Reading the interface between a minibinder and a MarR family regulator

The surface covered by this binder spans several structural elements of its target, a DNA-binding transcriptional regulator of the MarR family. It includes a short, proline-containing loop, the helix end and strands beside it, and a stretch of helix from much later in the chain. The binder is a 94-residue minibinder that meets this surface with a long loop and its second and third helices. Every structure and outcome described here is computed, and none comes from a binding measurement.

Target sequence: MSAPHWLSPAEQRAWRTHLALNKLLLHRLDRELQEYSLSLNDYEILVNLSESPDRRMRMSDLADATIQSRSRLSHQISRMEAKGLVRREDCRDDRRGTFAVLTDEGWETIQRVAPSHVLSVREHFVDRLTDEQLAAIETWYAPIVDHLKKLR

Starting binder sequence: MSEEERERVRRLREAYLEVKRAERILYALGVYFNIFIYLDSPNGDEFFPPNPEAREVFRRAREAWRRFQRLYRQLREDFGEDKAHRVWRELRSL

Backbone model:
């Protein structure tokens, strides 16, 4: 077995740039959402529920859509319930199915916040790139995302 | 799947695709917001640009989404949560 292949200088620069981008961008977006008493993870939950019929999703589907373990999602939903943004609902004819449901307050919240959040994503990321660069990011990252999803 | 069940799923698919088509048209008209957040909202029009053509497309999308949700609830009531869930999973991947 050969020795590990350390990152080359170019690979290390790319890797460090990627890490810095993720940390700085996600922190900034999360911090701006704090003005609305939301985390970035809360916002993602609200969007997914808004896109579902009757603003309901099975917890397993919501975990998949938000790329979270079911236990992390469950804890997050509990925190969001305490804020009045969502509620749990047991399926009447499916004992193993629990749904997350967007409350009226949660729905009003996402409607109010979404325009500001989209502007933040544009200001901090999208508008700083060309269309060609954005397309290249998708092309480059999709295989890596697919690989990592298989490990889940 | 029974013929009735297939017809129900076909109607659901048609309604959902109508919403997705409207979404694409709205995007071309400069409406970049996630319309699903607003389609069924009593105040949805307040977030919509003042473009008359875009307003008409949004109105039709709202009607299609409300029709989809009505059909979905009926499917759920008549065939159960598990069946409705599988149908929705297929449709949302479109």
């Amino acid at each position: 077995m050969s020795a590990p292949h350390w990152l080359s200088p170019a690979e290390q620069r790319a890797w460090r740039t990627h890490l810095a981008l993720n940390k700085l961008l996600l922190h900034r977006l999360d911090r701006e959402l704090q003005e609305y008493s939301l985390s970035l993870n809360d916002y993602e939950i609200l969007v997914n529920l808004s896109e579902s019929p009757d603003r309901r999703m099975r917890m397993s589907d919501l975990a998949d859509a938000t790329i979270q373990s079911r236990s992390r999602l469950s804890h997050q939903i509990s925190r969001m319930e305490a804020k009045g943004l969502v509620r749990r609902e047991d399926c009447r004819d499916d004992r193993r199915g629990t749904f997350a449901v967007l409350t009226d307050e949660g729905w009003e919240t996402i409607q109010r916040v979404a325009p500001s959040h989209v502007l933040s994503v544009r200001e901090h990321f999208v508008d700083r790139l060309t269309d060609e660069q954005l397309a290249a990011i998708e092309t480059w990252y999709a295989p890596i995302v697919d690989h990592l999803k298989k490990l889940r | 799947m029974s013929e009735e069940e297939r017809e129900r799923v076909r109607r659901l698919r048609e309604a959902y695709l109508e919403v997705k088509r409207a979404e694409r048209i709205l995007y071309a008209l400069g409406v970049y917001f996630n319309i699903f957040i607003y389609l069924d909202s009593p105040n949805g029009d307040e977030f919509f640009p003042p473009n008359p053509e875009a307003r008409e497309v949004f109105r039709r999308a709202r009607e299609a989404w409300r029709r989809f949700q009505r059909l979905y609830r009926q499917l759920r009531e008549d065939f159960g949560e598990d069946k409705a869930h599988r149908v929705w999973r297929e449709l949302r991947s479109l």

In the starting model, the binder's long loop reaches target E51 through N34 and F36, then runs along target W107, I110 and Q111. Binder W65, F68, Q69, Y72 and W88 gather around target P53. Nearby, binder R73 and R76 form salt bridges with target D54, and binder E81 forms one with target R56. Each design is made from, and compared with, the best design so far, called the baseline. Only an edit that improves on the baseline is carried forward.

Applied to this binder, R76Q is predicted to be neutral for binding the target. In helix 2, the arginine pairs with target D54 but also lies near the positive target R56. Glutamine only grazes both, so a lost attraction and a relieved repulsion may cancel. Elsewhere, binder E81 gains a backbone hydrogen bond to target D93, and binder R89 a salt bridge to target D61.

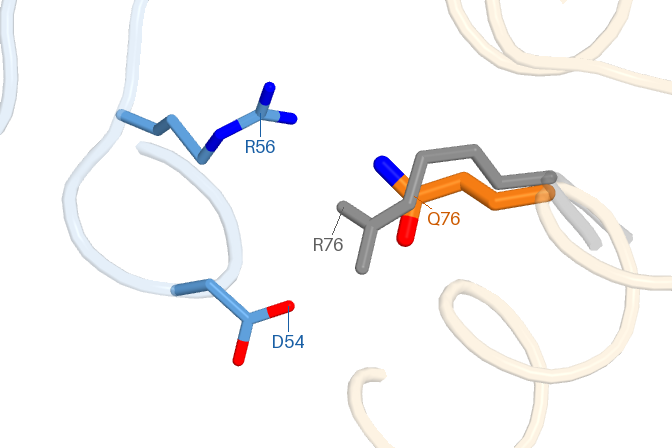
The R76Q edit, with the old side chain in gray, the new one in orange, and target D54 and R56 in blue. Dashes in these pictures mark polar contacts in a single prediction; the description keeps to bonds found in a majority of the models.

F36N is a predicted loss for binding. Both side chains at this loop position rest against target E51, but the backbone of neighboring binder I37 loses its hydrogen bond to target Q111. The phenyl ring may support the loop in a way that a small, polar amide cannot.

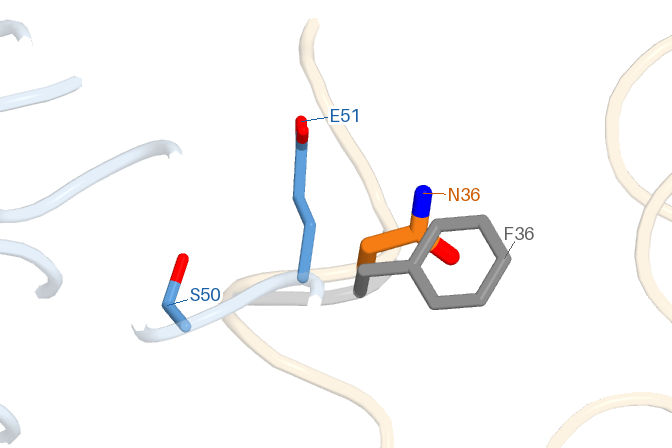
F36N beside target S50 and E51.

Here is the computed call for F47L: binding is flat. The loop phenylalanine lies against target Q111, whereas leucine makes no lasting contact with the target. This particular contact appears to contribute little.

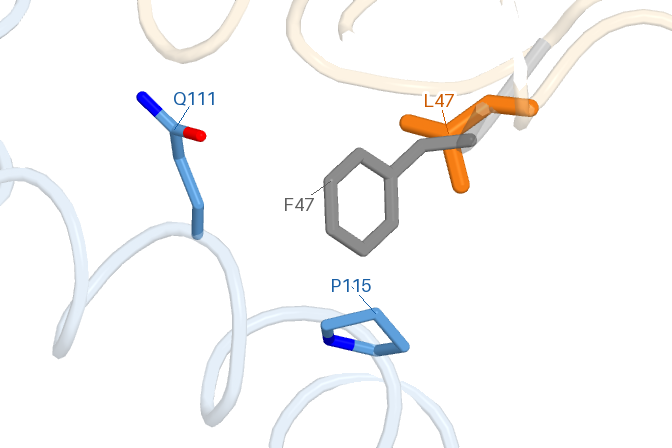
F47L with target Q111 and P115.

The E81F variant is predicted to be a weaker binder than the baseline. The helix 3 glutamate pairs with target R56 and touches target C91 and F99. Phenylalanine keeps only the F99 contact, and binder S41 also loses its hydrogen bond to target Q111. A plausible reading is that a hydrophobic ring cannot repay the loss of a well-placed charge pair.

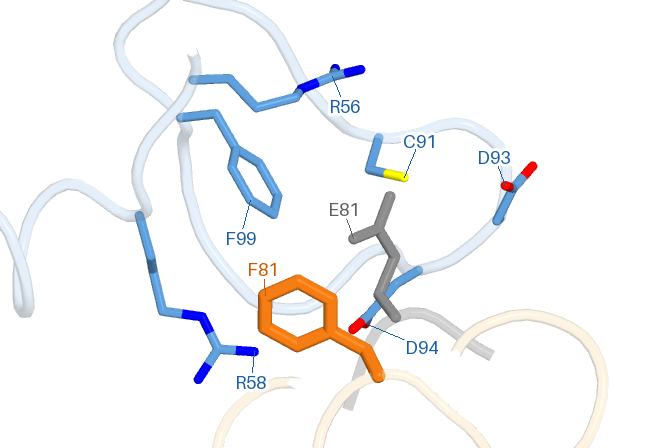
E81F among target residues including R56, C91 and F99.

F47Y is expected to make the binder neither tighter nor looser than the baseline. Tyrosine keeps the contact with target Q111, adds a hydrogen bond to its backbone and reaches target P115. The extra contacts bring no evident benefit, perhaps because a hydroxyl must give up bonds to water to make one with protein. Phenylalanine, leucine and tyrosine thus all fare alike here.

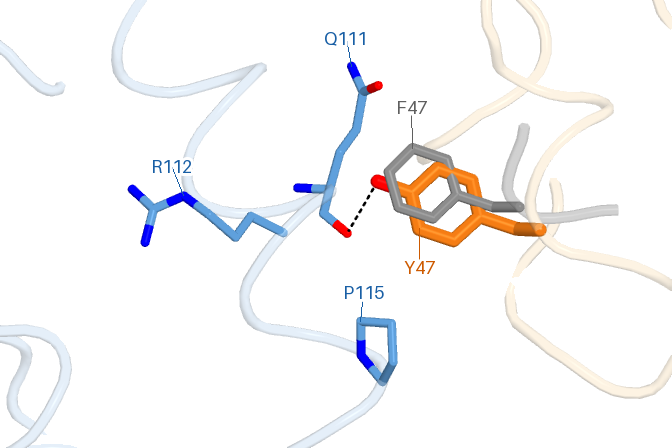
F47Y with target Q111, R112 and P115.

Applied to the baseline, W88A disfavors binding in the model. The helix 3 tryptophan covers target S52 and P53, while alanine scarcely reaches the proline. Aromatic faces stack well against proline rings, and losing that surface probably explains the result. A new salt bridge between binder R89 and target D61 does not make up for it.

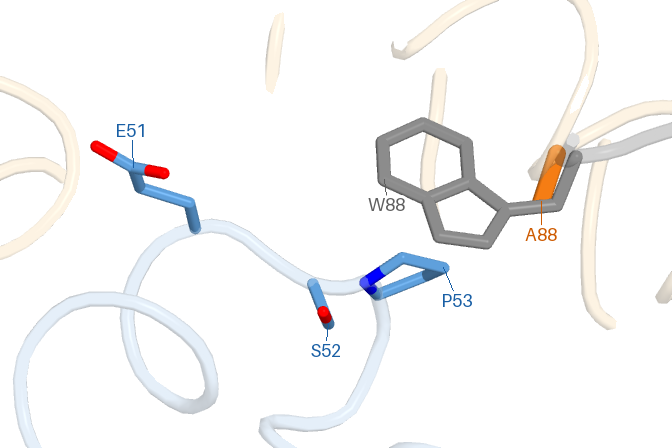
W88A facing target E51, S52 and P53.

R92K is predicted to be neutral for binding the target. This helix 3 arginine only brushes target N48, M57 and A65, and lysine keeps the charge without settling on any partner. There seems to be little here to lose.

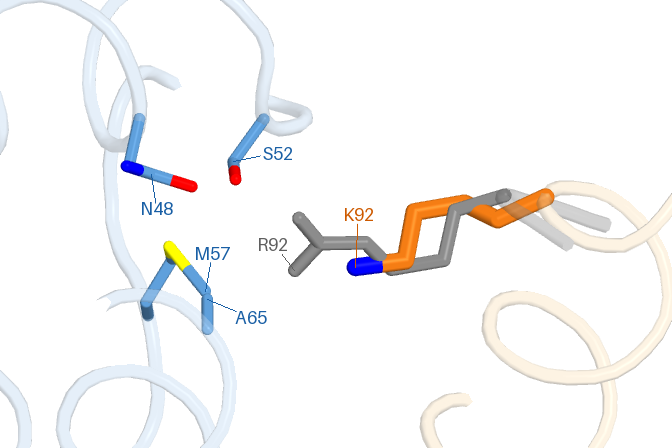
The binder edit R92K with target N48, S52, M57 and A65.

D82W is modelled as binding-neutral. It removes a helix 3 aspartate from near the like-charged target D94 and lays a tryptophan against target R96. Binder R89 and R92 also gain salt bridges to target D61. These changes look favorable, so the contacts do not explain the flat result.

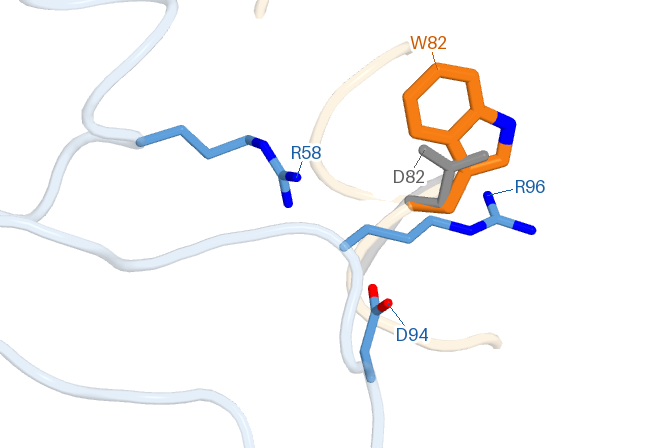
D82W near target R58, D94 and R96.

For S41K, the prediction is that binding stays flat. The loop serine touches target W107 and hydrogen-bonds to target Q111, whereas lysine simply lies along Q111. Binder H85 gains a hydrogen bond to target R58. Either the serine's interactions are modest, or the new ones offset their loss.

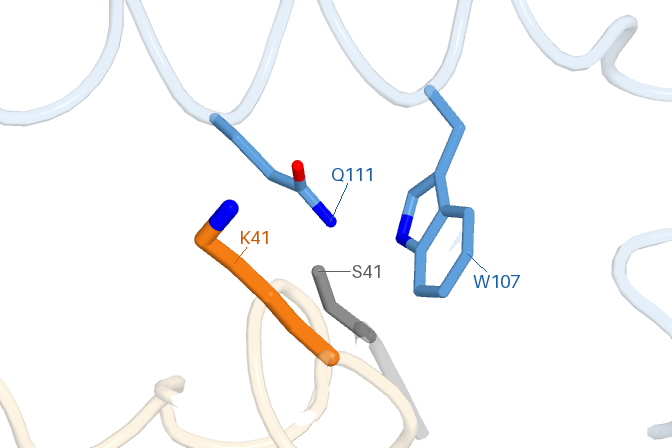
S41K beside target W107 and Q111.

The Y38L variant is predicted to be a far weaker binder than the baseline. The loop tyrosine sits against target Q111 and hydrogen-bonds to its backbone. With leucine, the model cannot place the binder reliably, so there are no new contacts to interpret. The tyrosine may anchor the loop, though this edit cannot separate the role of its ring from that of its hydroxyl.

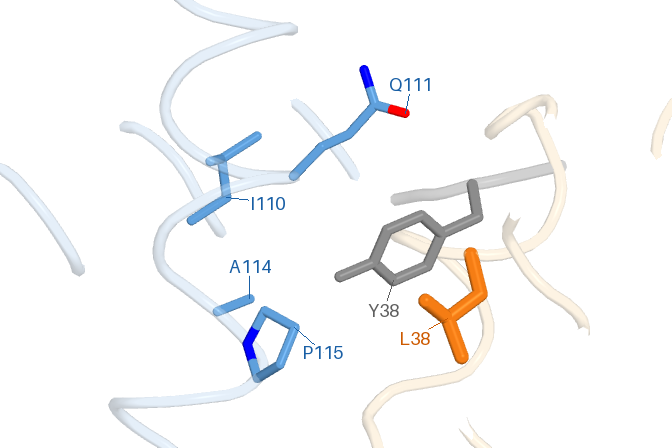
Y38L with target I110, Q111, A114 and P115.

H85A is expected to make the binder tighter than the baseline. The helix 3 histidine touches and hydrogen-bonds to target D61. Alanine makes only glancing contact with target R58 and D61, and binder R89 now forms a salt bridge with D61. That bridge also appears in designs that do not improve, so it is unlikely to be the whole explanation. Perhaps the histidine costs more in crowding or lost hydration than its hydrogen bond returns. H85A is carried forward into the new baseline.

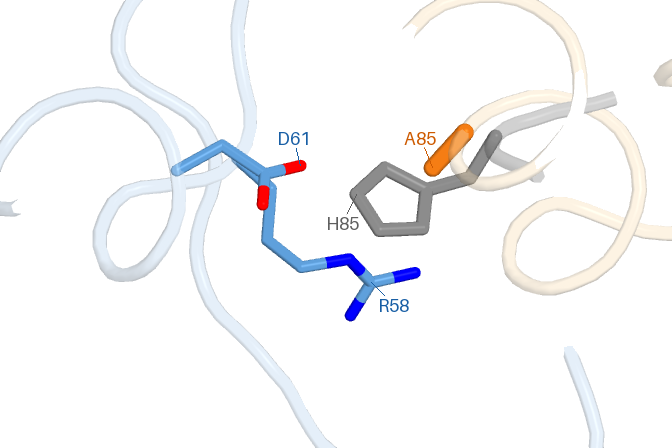
H85A opposite target R58 and D61.

Applied to this new baseline, W88I is predicted to disfavor binding. Isoleucine still meets target P53 but gives up target S52, while binder R92 gains a salt bridge to target E51. Since both alanine and isoleucine fall short, the position seems to need the breadth of the tryptophan ring as well as its hydrophobicity.

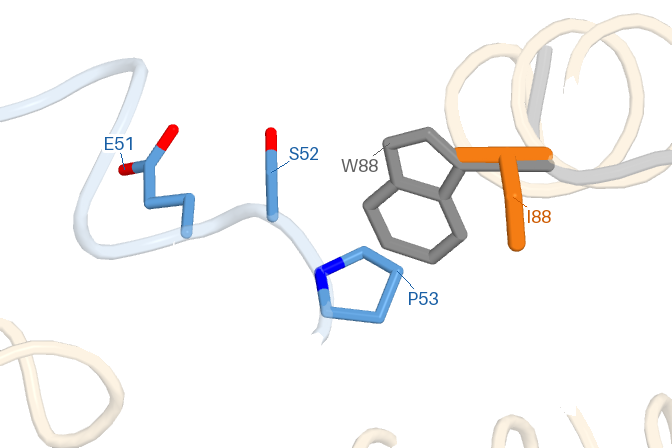
W88I facing target E51, S52 and P53.

Y72K is predicted to be highly detrimental to binding the target. In helix 2, lysine still touches target P53, as tyrosine does, but a flexible, charged chain is probably a poor substitute for a flat ring. Binder R76 also loses its salt bridge to target D54. Because R76Q gives up that bridge without a net cost, the change against the proline is the likelier cause.

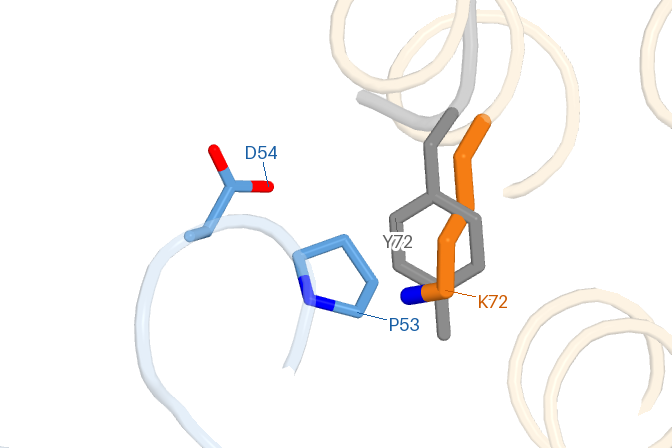
Y72K with target P53 and D54.

W65H is a computed loss for binding. In the baseline, this helix 2 tryptophan spans target E51, S52 and P53. The smaller histidine holds none of these contacts, and binder Q69 no longer rests on the proline, although binder W88 picks up a contact with target E51. Reach appears to matter here, as a small aromatic ring is not enough.

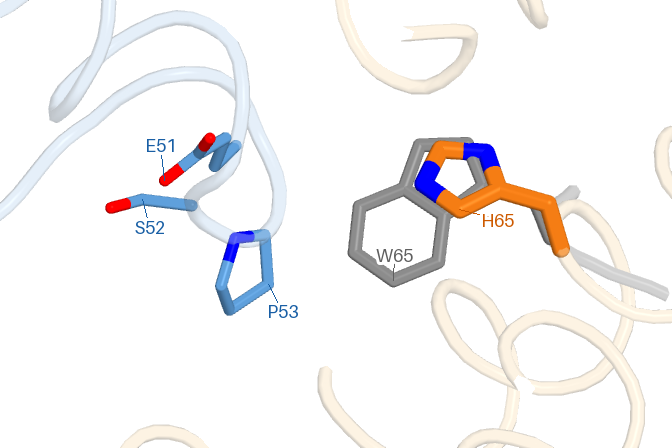
W65H alongside target E51, S52 and P53.

The computed call for G80S is that binding is flat. In the loop leading into helix 3, glycine and serine both just skim target D93, consistent with a position at the edge of the interface.

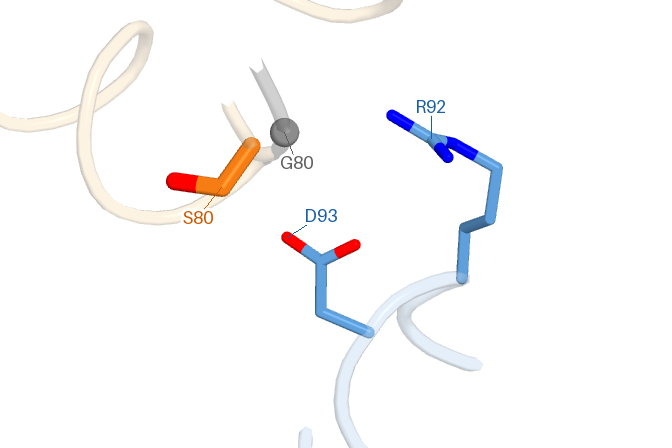
G80S near the target's R92 and D93.

The R89M variant is predicted to be a stronger binder than the baseline. The helix 3 arginine pairs with target D61 but sits close to the positive target R58. Methionine instead settles against target M57 and D61. Removing the repulsion and adding a nonpolar contact probably outweigh the lost salt bridge, which shows why a charge pair must be judged together with its neighbors. R89M joins H85A in the baseline.

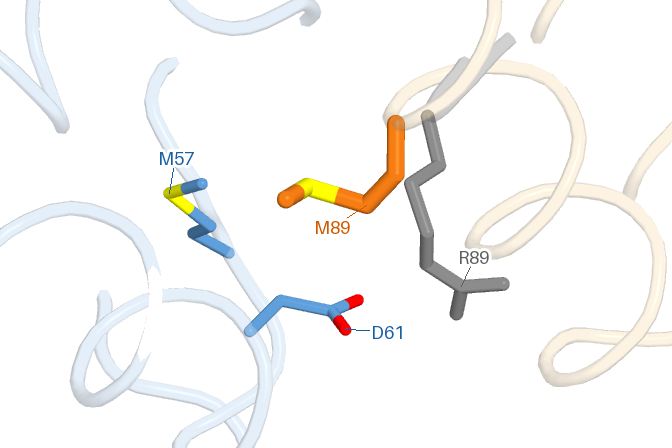
R89M with target M57 and D61.

R73F is expected to leave the binder neither tighter nor looser than this baseline. The helix 2 position keeps its contact with target D54 but loses the salt bridge. Around it, binder Q69 shifts its hydrogen bond from the backbone of target D54 to that of P53, binder Y72 reaches target D54, and binder E81 bonds to the backbone of target R92. Hydrogen bonds from binder I37 to target Q111 and from binder W88 to target S52 disappear. These gains and losses may roughly balance.

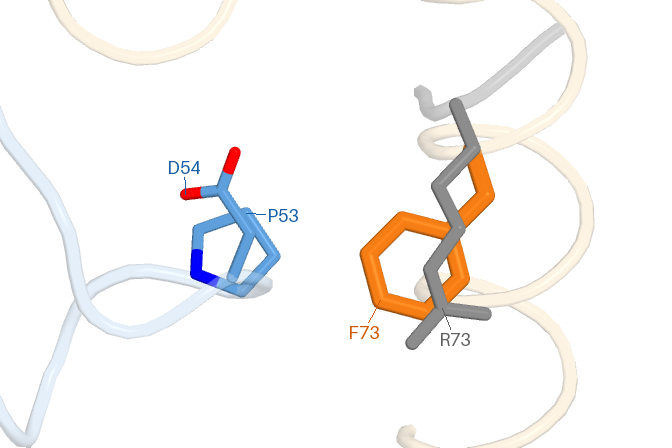
R73F beside target P53 and D54.

Applied to the baseline, A28G is binding-neutral in the model. Neither residue at this helix 1 position makes a persistent contact with the target. A salt bridge appears between binder R92 and target E51, without an evident benefit.

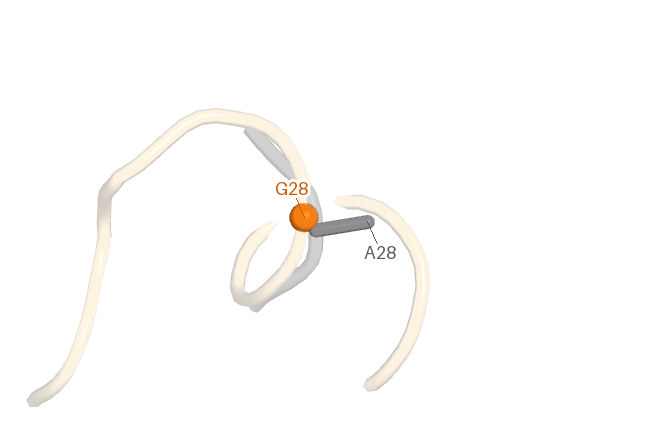
A28G, with no target residue close enough to be drawn.

The best design overall carries H85A/R89M. It is predicted to bind far better than the starting design, and its interface is modelled with confidence. The contacts around target P53 persist, while in helix 3 binder D82 pairs with target R58, binder W88 hydrogen-bonds to target S52, and binder R92 hydrogen-bonds to target N48 and leans on target M57.

Final binder sequence: MSEEERERVRRLREAYLEVKRAERILYALGVYFNIFIYLDSPNGDEFFPPNPEAREVFRRAREAWRRFQRLYRQLREDFGEDKAARVWMELRSL

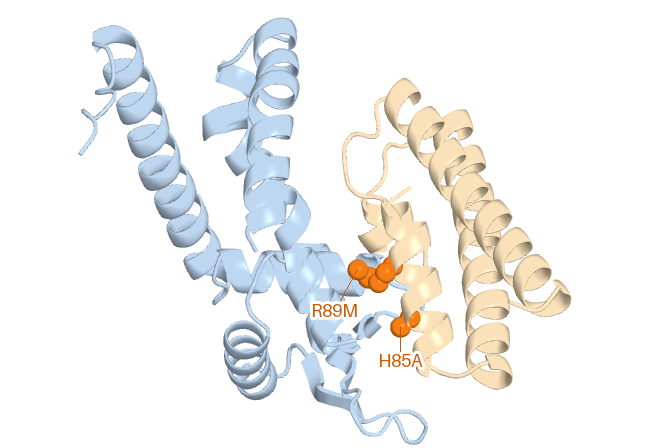
The whole final complex, with the target in pale blue, the binder in pale orange and the side chains changed by H85A/R89M as orange spheres.

Against this target, the predictions favor broad aromatic side chains around target P53, supplied by binder W65, Y72 and W88. On the binder's long loop they favor a tyrosine at 38, bonded to the backbone of target Q111, and a phenylalanine at 36 beside target E51. Glutamate at binder 81 is preferred to phenylalanine opposite target R56. Facing the mixed patch of target M57, R58 and D61, they favor a small side chain at binder 85 and an uncharged, flexible, nonpolar one at 89, although the methionine is tested only with the alanine already present.

Binder positions 28, 41, 47, 73, 76, 80, 82 and 92 tolerate the individual edits tried, and an added hydrogen bond or salt bridge is no reliable sign of better predicted binding. What the predictions chiefly warn against is trading the aromatic rings at binder 36, 38, 65, 72 and 88 for smaller, aliphatic or charged side chains, with the largest penalties at the two tyrosines, Y38 and Y72.